# Nanobody mutations against a molybdopterin synthase sulfur carrier subunit

The target is the molybdopterin synthase sulfur carrier subunit from a Euryarchaeota archaeon.

Target sequence: MANYVGCRGTFNCGKPPVLIVASIGEGSFPIRVNGRLAEEFGVSRLSLTVRTPATILDVLDALGTEYPESISTIGEAIPFVSGRHKNATEKLQSGQEITLLMPAAGG

Starting nanobody, numbered sequentially along the chain: QVQLVESGGGLVQAGDSLRLSCAASGRTLGILTVAWFRQAPGKEREFVAAIRRIMSVTYYADSVRGRFTISKDNAKNTVNLRMNSLKSEDTAIYYCAATTTPIGDYVPEPEAYDYWGQGTQVTVSS

The two are predicted to dock like this:
């Protein structure tokens, strides 16, 4: 299916148009960090706004844009949502807080 | 500001293996989400595989899953595509592409990638 409303609007001209009413949304996600991430960020809490629907990985990816020198450290973190460890590919619900815990030193 | 150079293409026989490399310069590989696309004559460019900059999550087109492996080597600042069990339908120009921006659900979309190499030819003869 092509959305052919032409080149007007917010979409880049020359790309296939998409119907994205559900994906235009943005969500703000509170993030808590500890350990080396908190040291590198200079804060232990922040919020990020990303396009929704979003996975944890999408929020981490946006975090890496804000803190590009910390992308490797972000990739080492263990994400928790609602007190549970979550795979980064899991979808987030609106406004869920993500806690990123650095693993213990060593292996 | 990011340059991508593919290498490793060539002429091989069906069933052979081949390894493509994509060397990045201007920026460290650690901030790049990198993908391979391919284009056969008269066809549209199609997604092959990608590796995301966060947690090195990988994606594969159904046509290559189980035969191709994407990986990255941060020390050499390269992304590699190991292609096993090559078929004549794998014949194409293979392009490396990258972005520094969050990619979301657009991993297989060429328009999501800001930087492109010139491509390397892979030809698989029967």

All structures and binding changes here come from a computational assessment of predicted interfaces, not from measurement.

## Trial 1: E111I

How is E111I expected to affect binding relative to the starting design? Binding is likely impaired.

In the binder's CDR3, E111 rests against target K15, whereas isoleucine finds no lasting partner. An acidic side chain plausibly suits that lysine better. The binder also shifts, gaining some contacts but losing others, including the salt bridge from its R53 to target D61. The starting design remains the parent sequence, the best so far and the basis for the next trial.

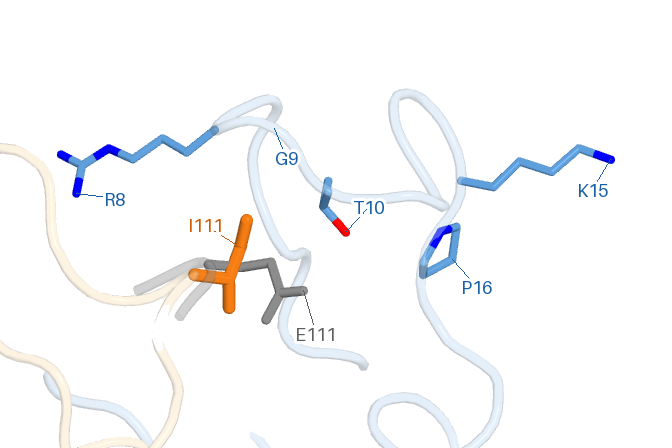
E111I near target K15 and P16, with the old side chain gray, the new one orange and target residues blue, as in every close-up. Throughout, dashed lines are the polar contacts of just the one model drawn; the discussion ignores those that don't recur across predictions.

## Trial 2: G30Y/D105R/Y106D

With G30Y/D105R/Y106D in the binder, would the complex be more or less stable? It is predicted to be more stable.

In CDR3, Y106 only grazes target R51, while D106 forms a salt bridge with it. Binder R105 adds hydrogen bonds to the backbone of target T52 and P53, although it brings a like charge near R51. Y30 in CDR1 makes only glancing contact. The salt bridge is an appealing explanation, but the pose shifts and no mutation is tested alone. All three are carried forward.

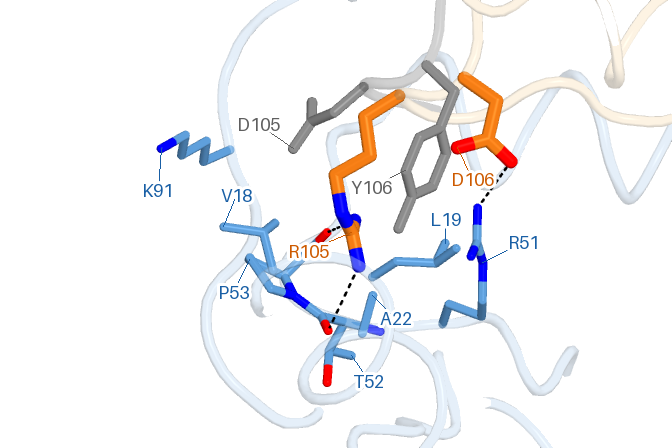
D105R and Y106D beside target R51, T52 and P53.

## Trial 3: R105S

Should the R105S variant bind worse than the parent sequence? No, it is predicted to bind better.

Serine gives up the arginine's hydrogen bonds to the target backbone and just brushes target R51. It also removes a positive charge from beside that loop residue, and relief from repulsion probably outweighs the lost bonds. R105S joins the parent sequence.

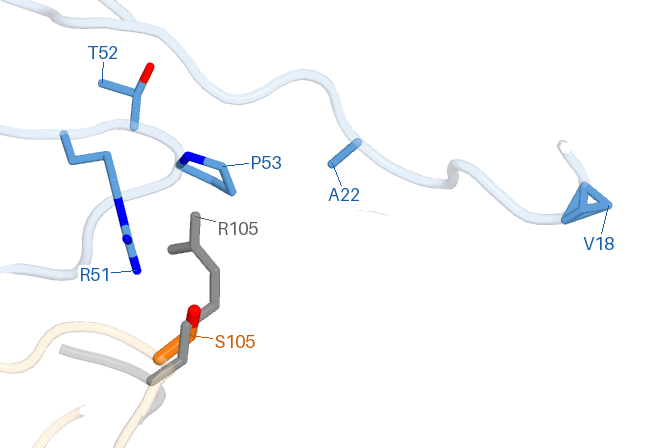
R105S with target R51, T52 and P53.

## Trial 4: L29W

Is L29W expected to increase affinity for the target? No, a large decrease is expected.

L29 in CDR1 has no steady partner here, and tryptophan only skims target P68 and I71. Elsewhere, binder R53 loses its salt bridge and hydrogen bond to target D61, and binder I31 leaves target I71. The bulky ring may unsettle nearby contacts by more than new packing from binder Y30 and L32 repays. Leucine stays.

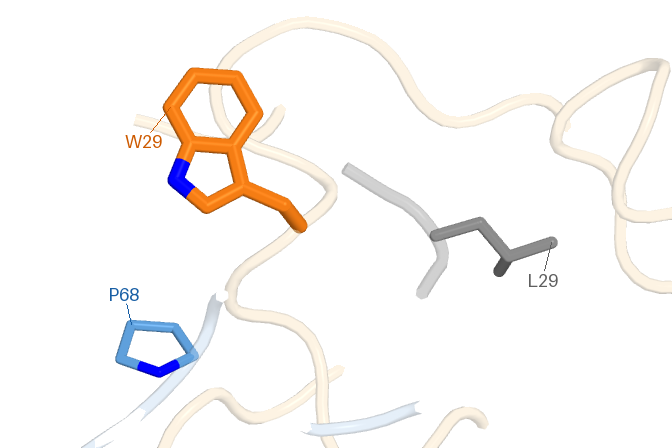
L29W near target P68, with the old binder laid onto the new pose.

## Trial 5: R52K

Would R52K make the binder bind any differently from the parent sequence? Yes, much more weakly, according to the prediction.

R52 in CDR2 lies against target L57 and forms salt bridges with D58 and D61 on the same target helix. Lysine keeps the charge but holds none of these contacts, and the binder shifts, its R53 also letting go of D61. Arginine's reach and broad guanidinium group appear to matter beyond charge alone, and R52 is retained.

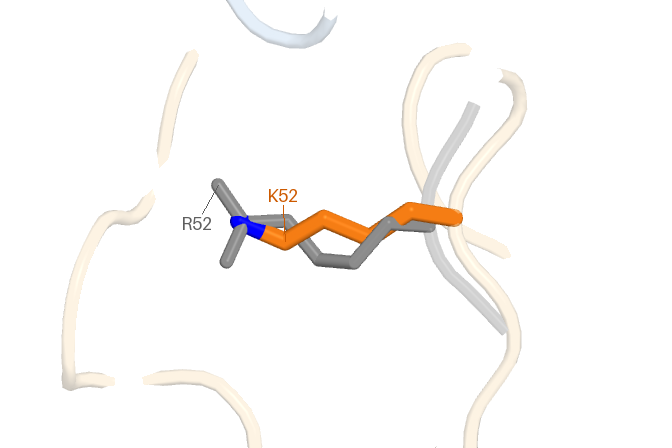
R52K, with the old binder laid onto the new pose and no target residue close enough to draw.

## Trial 6: R53G

In which direction does R53G push binding? Sharply downward, in the model.

R53 in CDR2 makes a salt bridge to target D61, hydrogen bonds to the D61 backbone and target T65, and leans on target I71. Glycine has no side chain to do this work and may also loosen the loop. The variant cannot be placed reliably on the target and is dropped.

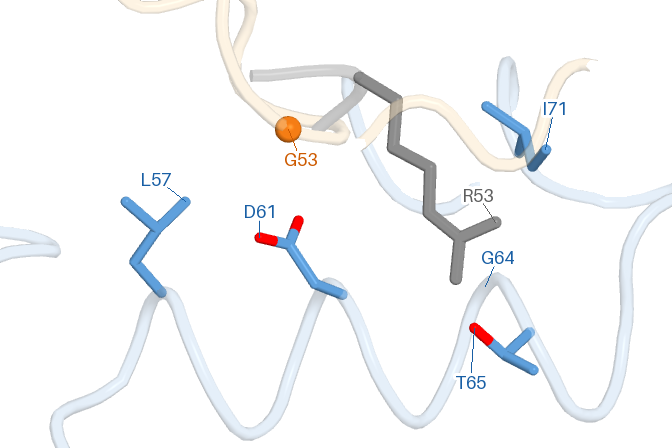
R53G among target D61, T65 and I71.

## Trial 7: P102K

What is the expected effect of P102K relative to the parent sequence? Binding is likely to be severely impaired.

P102 in CDR3 sits against target D61, A62 and T65. The lysine variant has no dependable pose, so its contacts are unknown. A compact residue may fit this helical surface better than a long, charged one, even with acidic residues nearby. Proline stays.

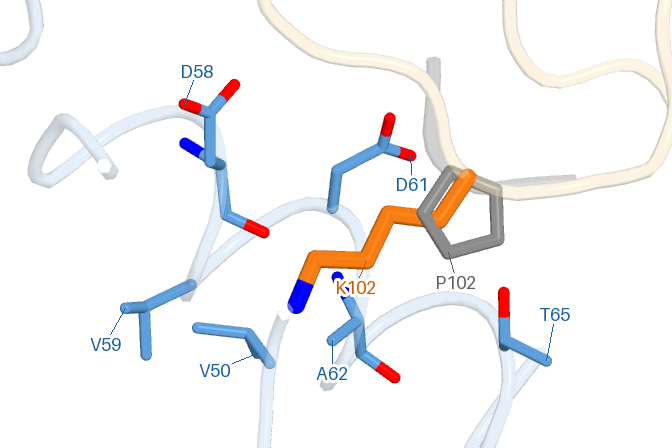
P102K near target D61, A62 and T65, with the variant laid onto the earlier design's pose.

## Trial 8: I31V/I54L/M55K

Would I31V/I54L/M55K make the complex more or less stable? The modelled complex is far less stable.

In CDR1, the shorter V31 loses target I71. In CDR2, L54 keeps target L60, I71 and I74 but loses L57, while K55 hydrogen bonds to the backbone of target G75 and A77 and brings a charge beside nonpolar L60. Binder R53 also loses its polar links to target D61 and T65. Poorer hydrophobic packing may contribute, but no single mutation can be blamed. None is kept.

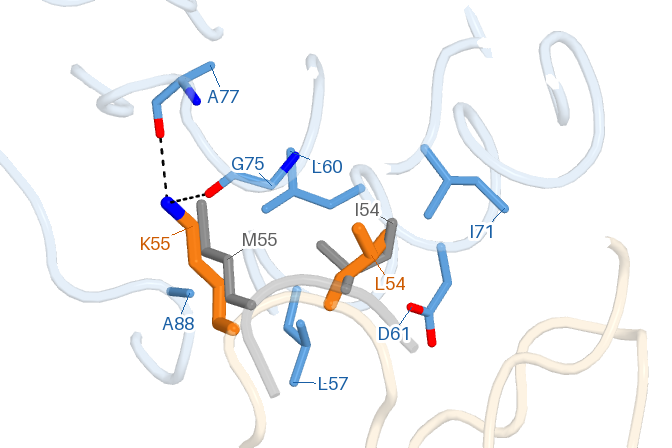
I54L and M55K with target L57, L60, I71, G75 and A77.

## Trial 9: M55Y

Should the M55Y variant bind worse than the parent sequence? No, the prediction is that it binds better.

M55 in CDR2 contacts target L60 and G75. Tyrosine keeps those partners, reaches target P79 and A88, and hydrogen bonds to the backbone of target A77. Its ring seems to fill a largely nonpolar patch while its hydroxyl can satisfy an exposed backbone group. M55Y enters the parent sequence.

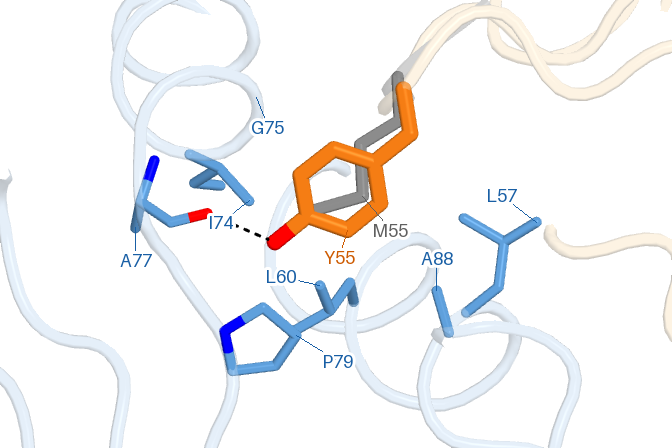
M55Y among target L60, G75, A77, P79 and A88.

## Trial 10: L29N/R52L/I103Y

Is L29N/R52L/I103Y expected to raise affinity? No, a steep fall is expected.

In the current parent sequence, L29 in CDR1 lies against target P68 and E69, while I103 in CDR3 hardly reaches target D61. Leucine at binder position 52 cannot make arginine's salt bridges to target D58 and D61. That is a plausible cause given R52K, but the mutations come together and yield no trustworthy pose. The set is discarded.

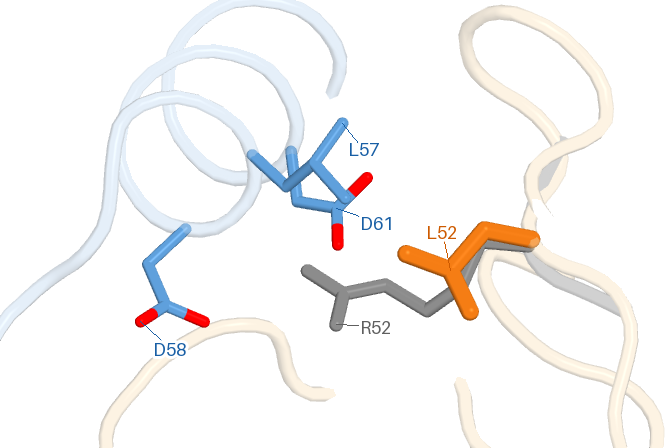
R52L beside target L57, D58 and D61.

## Trial 11: L29W

Would L29W change binding now that the parent sequence carries Y55? No, predicted binding is essentially the same.

Tryptophan trades leucine's packing against target P68 and E69 for light contact with P68 and I71. Possibly in compensation, binder L32 meets target I71 and binder R53 hydrogen bonds to target S72. The same mutation is very costly in trial 4, so its effect evidently depends on the surrounding design. L29 stays.

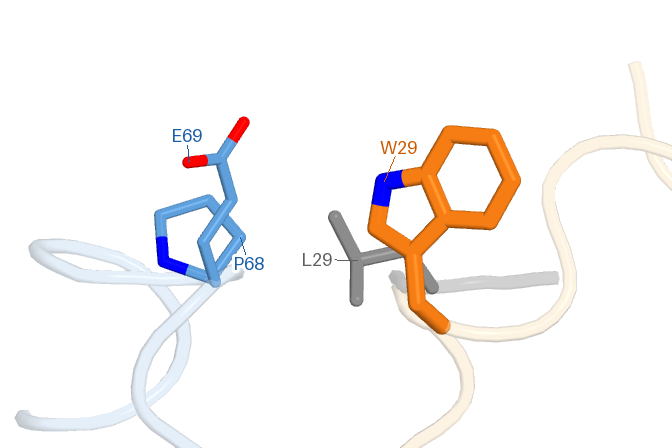
L29W next to target P68 and E69.

## Trial 12: L29K/P102A/G104K

Which way does L29K/P102A/G104K move binding? Neither way; computed binding stays about level.

Binder K29 replaces leucine's packing with a salt bridge to target E69. In CDR3, A102 keeps target D61 and A62, and its backbone hydrogen bonds to target T65, consistent with a small residue fitting here. Binder K104 only grazes target R51 and D58. The pose shifts and binder Y30 and L32 gain contacts, yet these additions bring no clear net benefit. The parent sequence is unchanged.

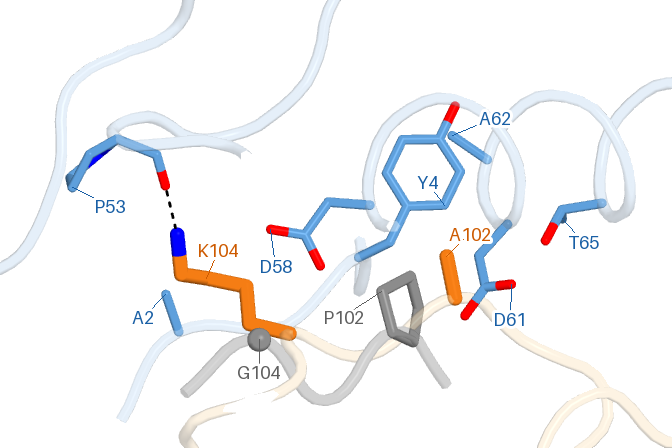
P102A and G104K near target D58, D61, A62 and T65.

## Trial 13: I54V/Y59W/P102A

How is I54V/Y59W/P102A expected to compare with the parent sequence? Binding is likely to be greatly impaired.

I54 in CDR2 nestles among target L57, L60, I71 and I74, and valine may underfill that space. Binder Y59 only brushes target L57, and tryptophan adds bulk there. P102A is tolerated alongside other mutations in trial 12, which points tentatively to the CDR2 changes, but no reliable pose is available to check this. None is carried forward.

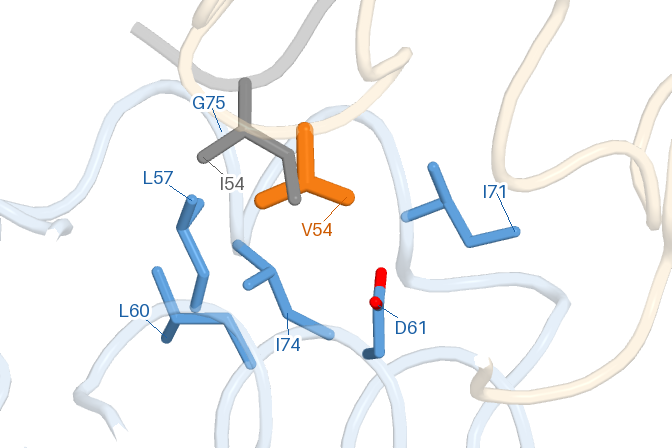
I54V among target L57, L60, I71 and I74.

## Trial 14: L32G/R53Y/Y55H

If the binder took L32G/R53Y/Y55H, would the complex gain or lose stability? It is predicted to lose a great deal.

Each mutation replaces a contacting residue. In this parent sequence, binder L32 rests on target D61, binder R53 on target I71, and binder Y55 spans the patch around target L60 and P79. Glycine removes a side chain, tyrosine replaces a flexible cation, and histidine offers a smaller, more polar ring. Their effects cannot be separated, and no convincing pose emerges. The variant is dropped.

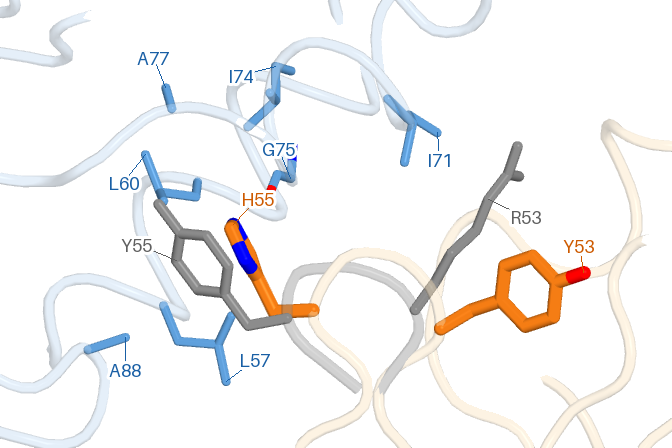
Y55H and R53Y near target L60, I71, G75 and A77, with the variant laid onto the earlier design's pose.

## Trial 15: I54H

Should the I54H variant bind worse than the parent sequence? Yes, it is predicted to bind far worse.

This trial isolates binder position 54. Histidine puts a flat, polar ring where a branched hydrocarbon meets target L57, L60, I71 and I74. The model cannot settle on a pose, and a mismatch in both shape and polarity is the likely reason. Isoleucine stays.

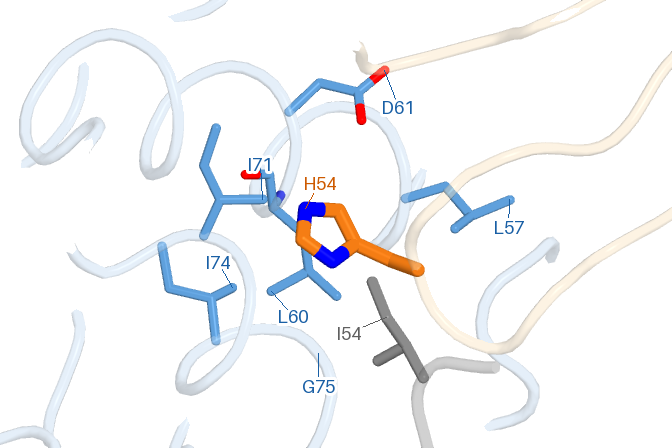
I54H with target L57, L60, I71 and I74.

## Trial 16: Y55K

Is Y55K expected to increase affinity? No, a large drop is expected.

Binder K55 touches target L57, L60 and G75 and hydrogen bonds to the backbone of G75 and A77, but it lacks tyrosine's contacts with target P79 and A88. Backbone bonds apparently cannot repay the loss of ring packing and the cost of a charge in nonpolar surroundings. Tyrosine is retained.

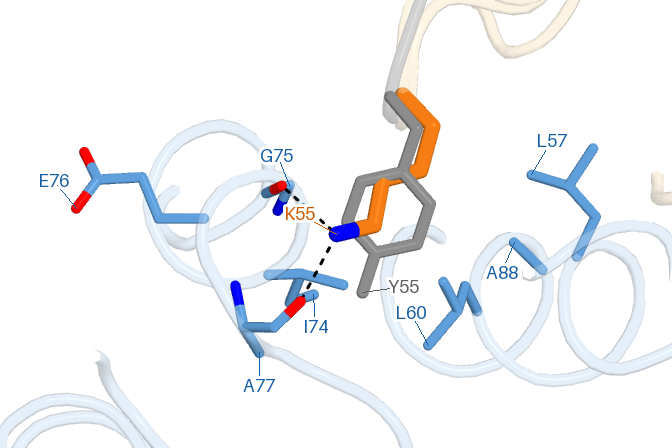
Y55K among target L57, L60, G75, A77 and A88.

## Trial 17: Y30V/Y55W/T100Y

Would Y30V/Y55W/T100Y leave binding any different from that of the parent sequence? Yes, modelled binding is much weaker.

Y30V removes a CDR1 ring that rests on target P68, and T100Y enlarges a CDR3 residue that just reaches target T65. Tryptophan at binder position 55 remains aromatic, but it lacks the hydroxyl and may be too large. Without a credible pose, the cause stays open. These mutations are not kept.

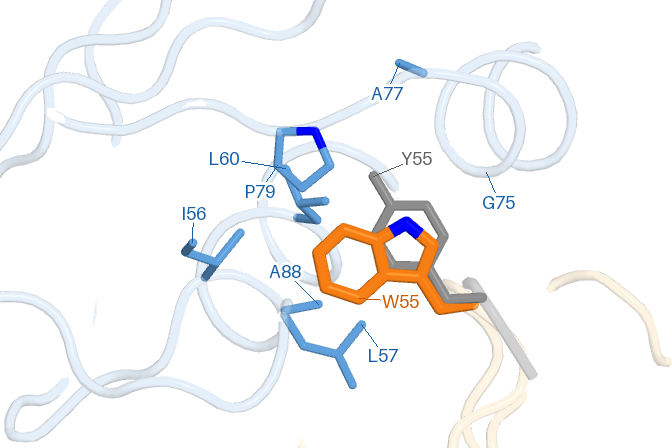
Y55W near target L60, A77, P79 and A88, with the variant laid onto the earlier design's pose.

## The final design: G30Y/M55Y/D105S/Y106D

The best design combines the changes from trials 2, 3 and 9. It is predicted to bind far better than the starting nanobody, and its interface is modelled with confidence.

Final sequence: QVQLVESGGGLVQAGDSLRLSCAASGRTLYILTVAWFRQAPGKEREFVAAIRRIYSVTYYADSVRGRFTISKDNAKNTVNLRMNSLKSEDTAIYYCAATTTPIGSDVPEPEAYDYWGQGTQVTVSS

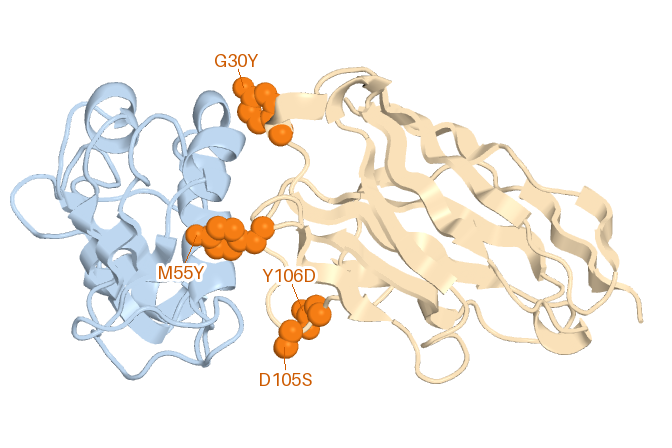
The final complex, with the target pale blue, the binder pale orange and the side chains that differ from the start as orange spheres.

## What this target wants from a binder

The predictions favor an interface centered on CDR2. Binder position 52 calls for arginine, paired with target D58 and D61, and position 54 for isoleucine, set among target L57, L60, I71 and I74. At binder position 55, tyrosine does best of the residues tried, combining nonpolar packing with a hydrogen bond to the target's A77 backbone. Binder R53 is worth keeping, although in the final model it only rests on target I71. Binder V57, never mutated, contacts target L57 and T89.

Around that core, the predictions favor a compact residue at CDR3 position 102 and neutral serine over arginine at 105. Binder D106 pairs with target R51, though its benefit is never isolated. In CDR1, L29 and Y30 lie against target P68 and binder L32 against target D61, with position 29 tolerating change in some settings.

The predictions argue against replacing binder R52 even with lysine, removing the side chain at 53, putting a polar ring at 54, or placing lysine at 55 or 102. Extra hydrogen bonds are no reason to accept a charge that sits beside a like charge or in a nonpolar patch.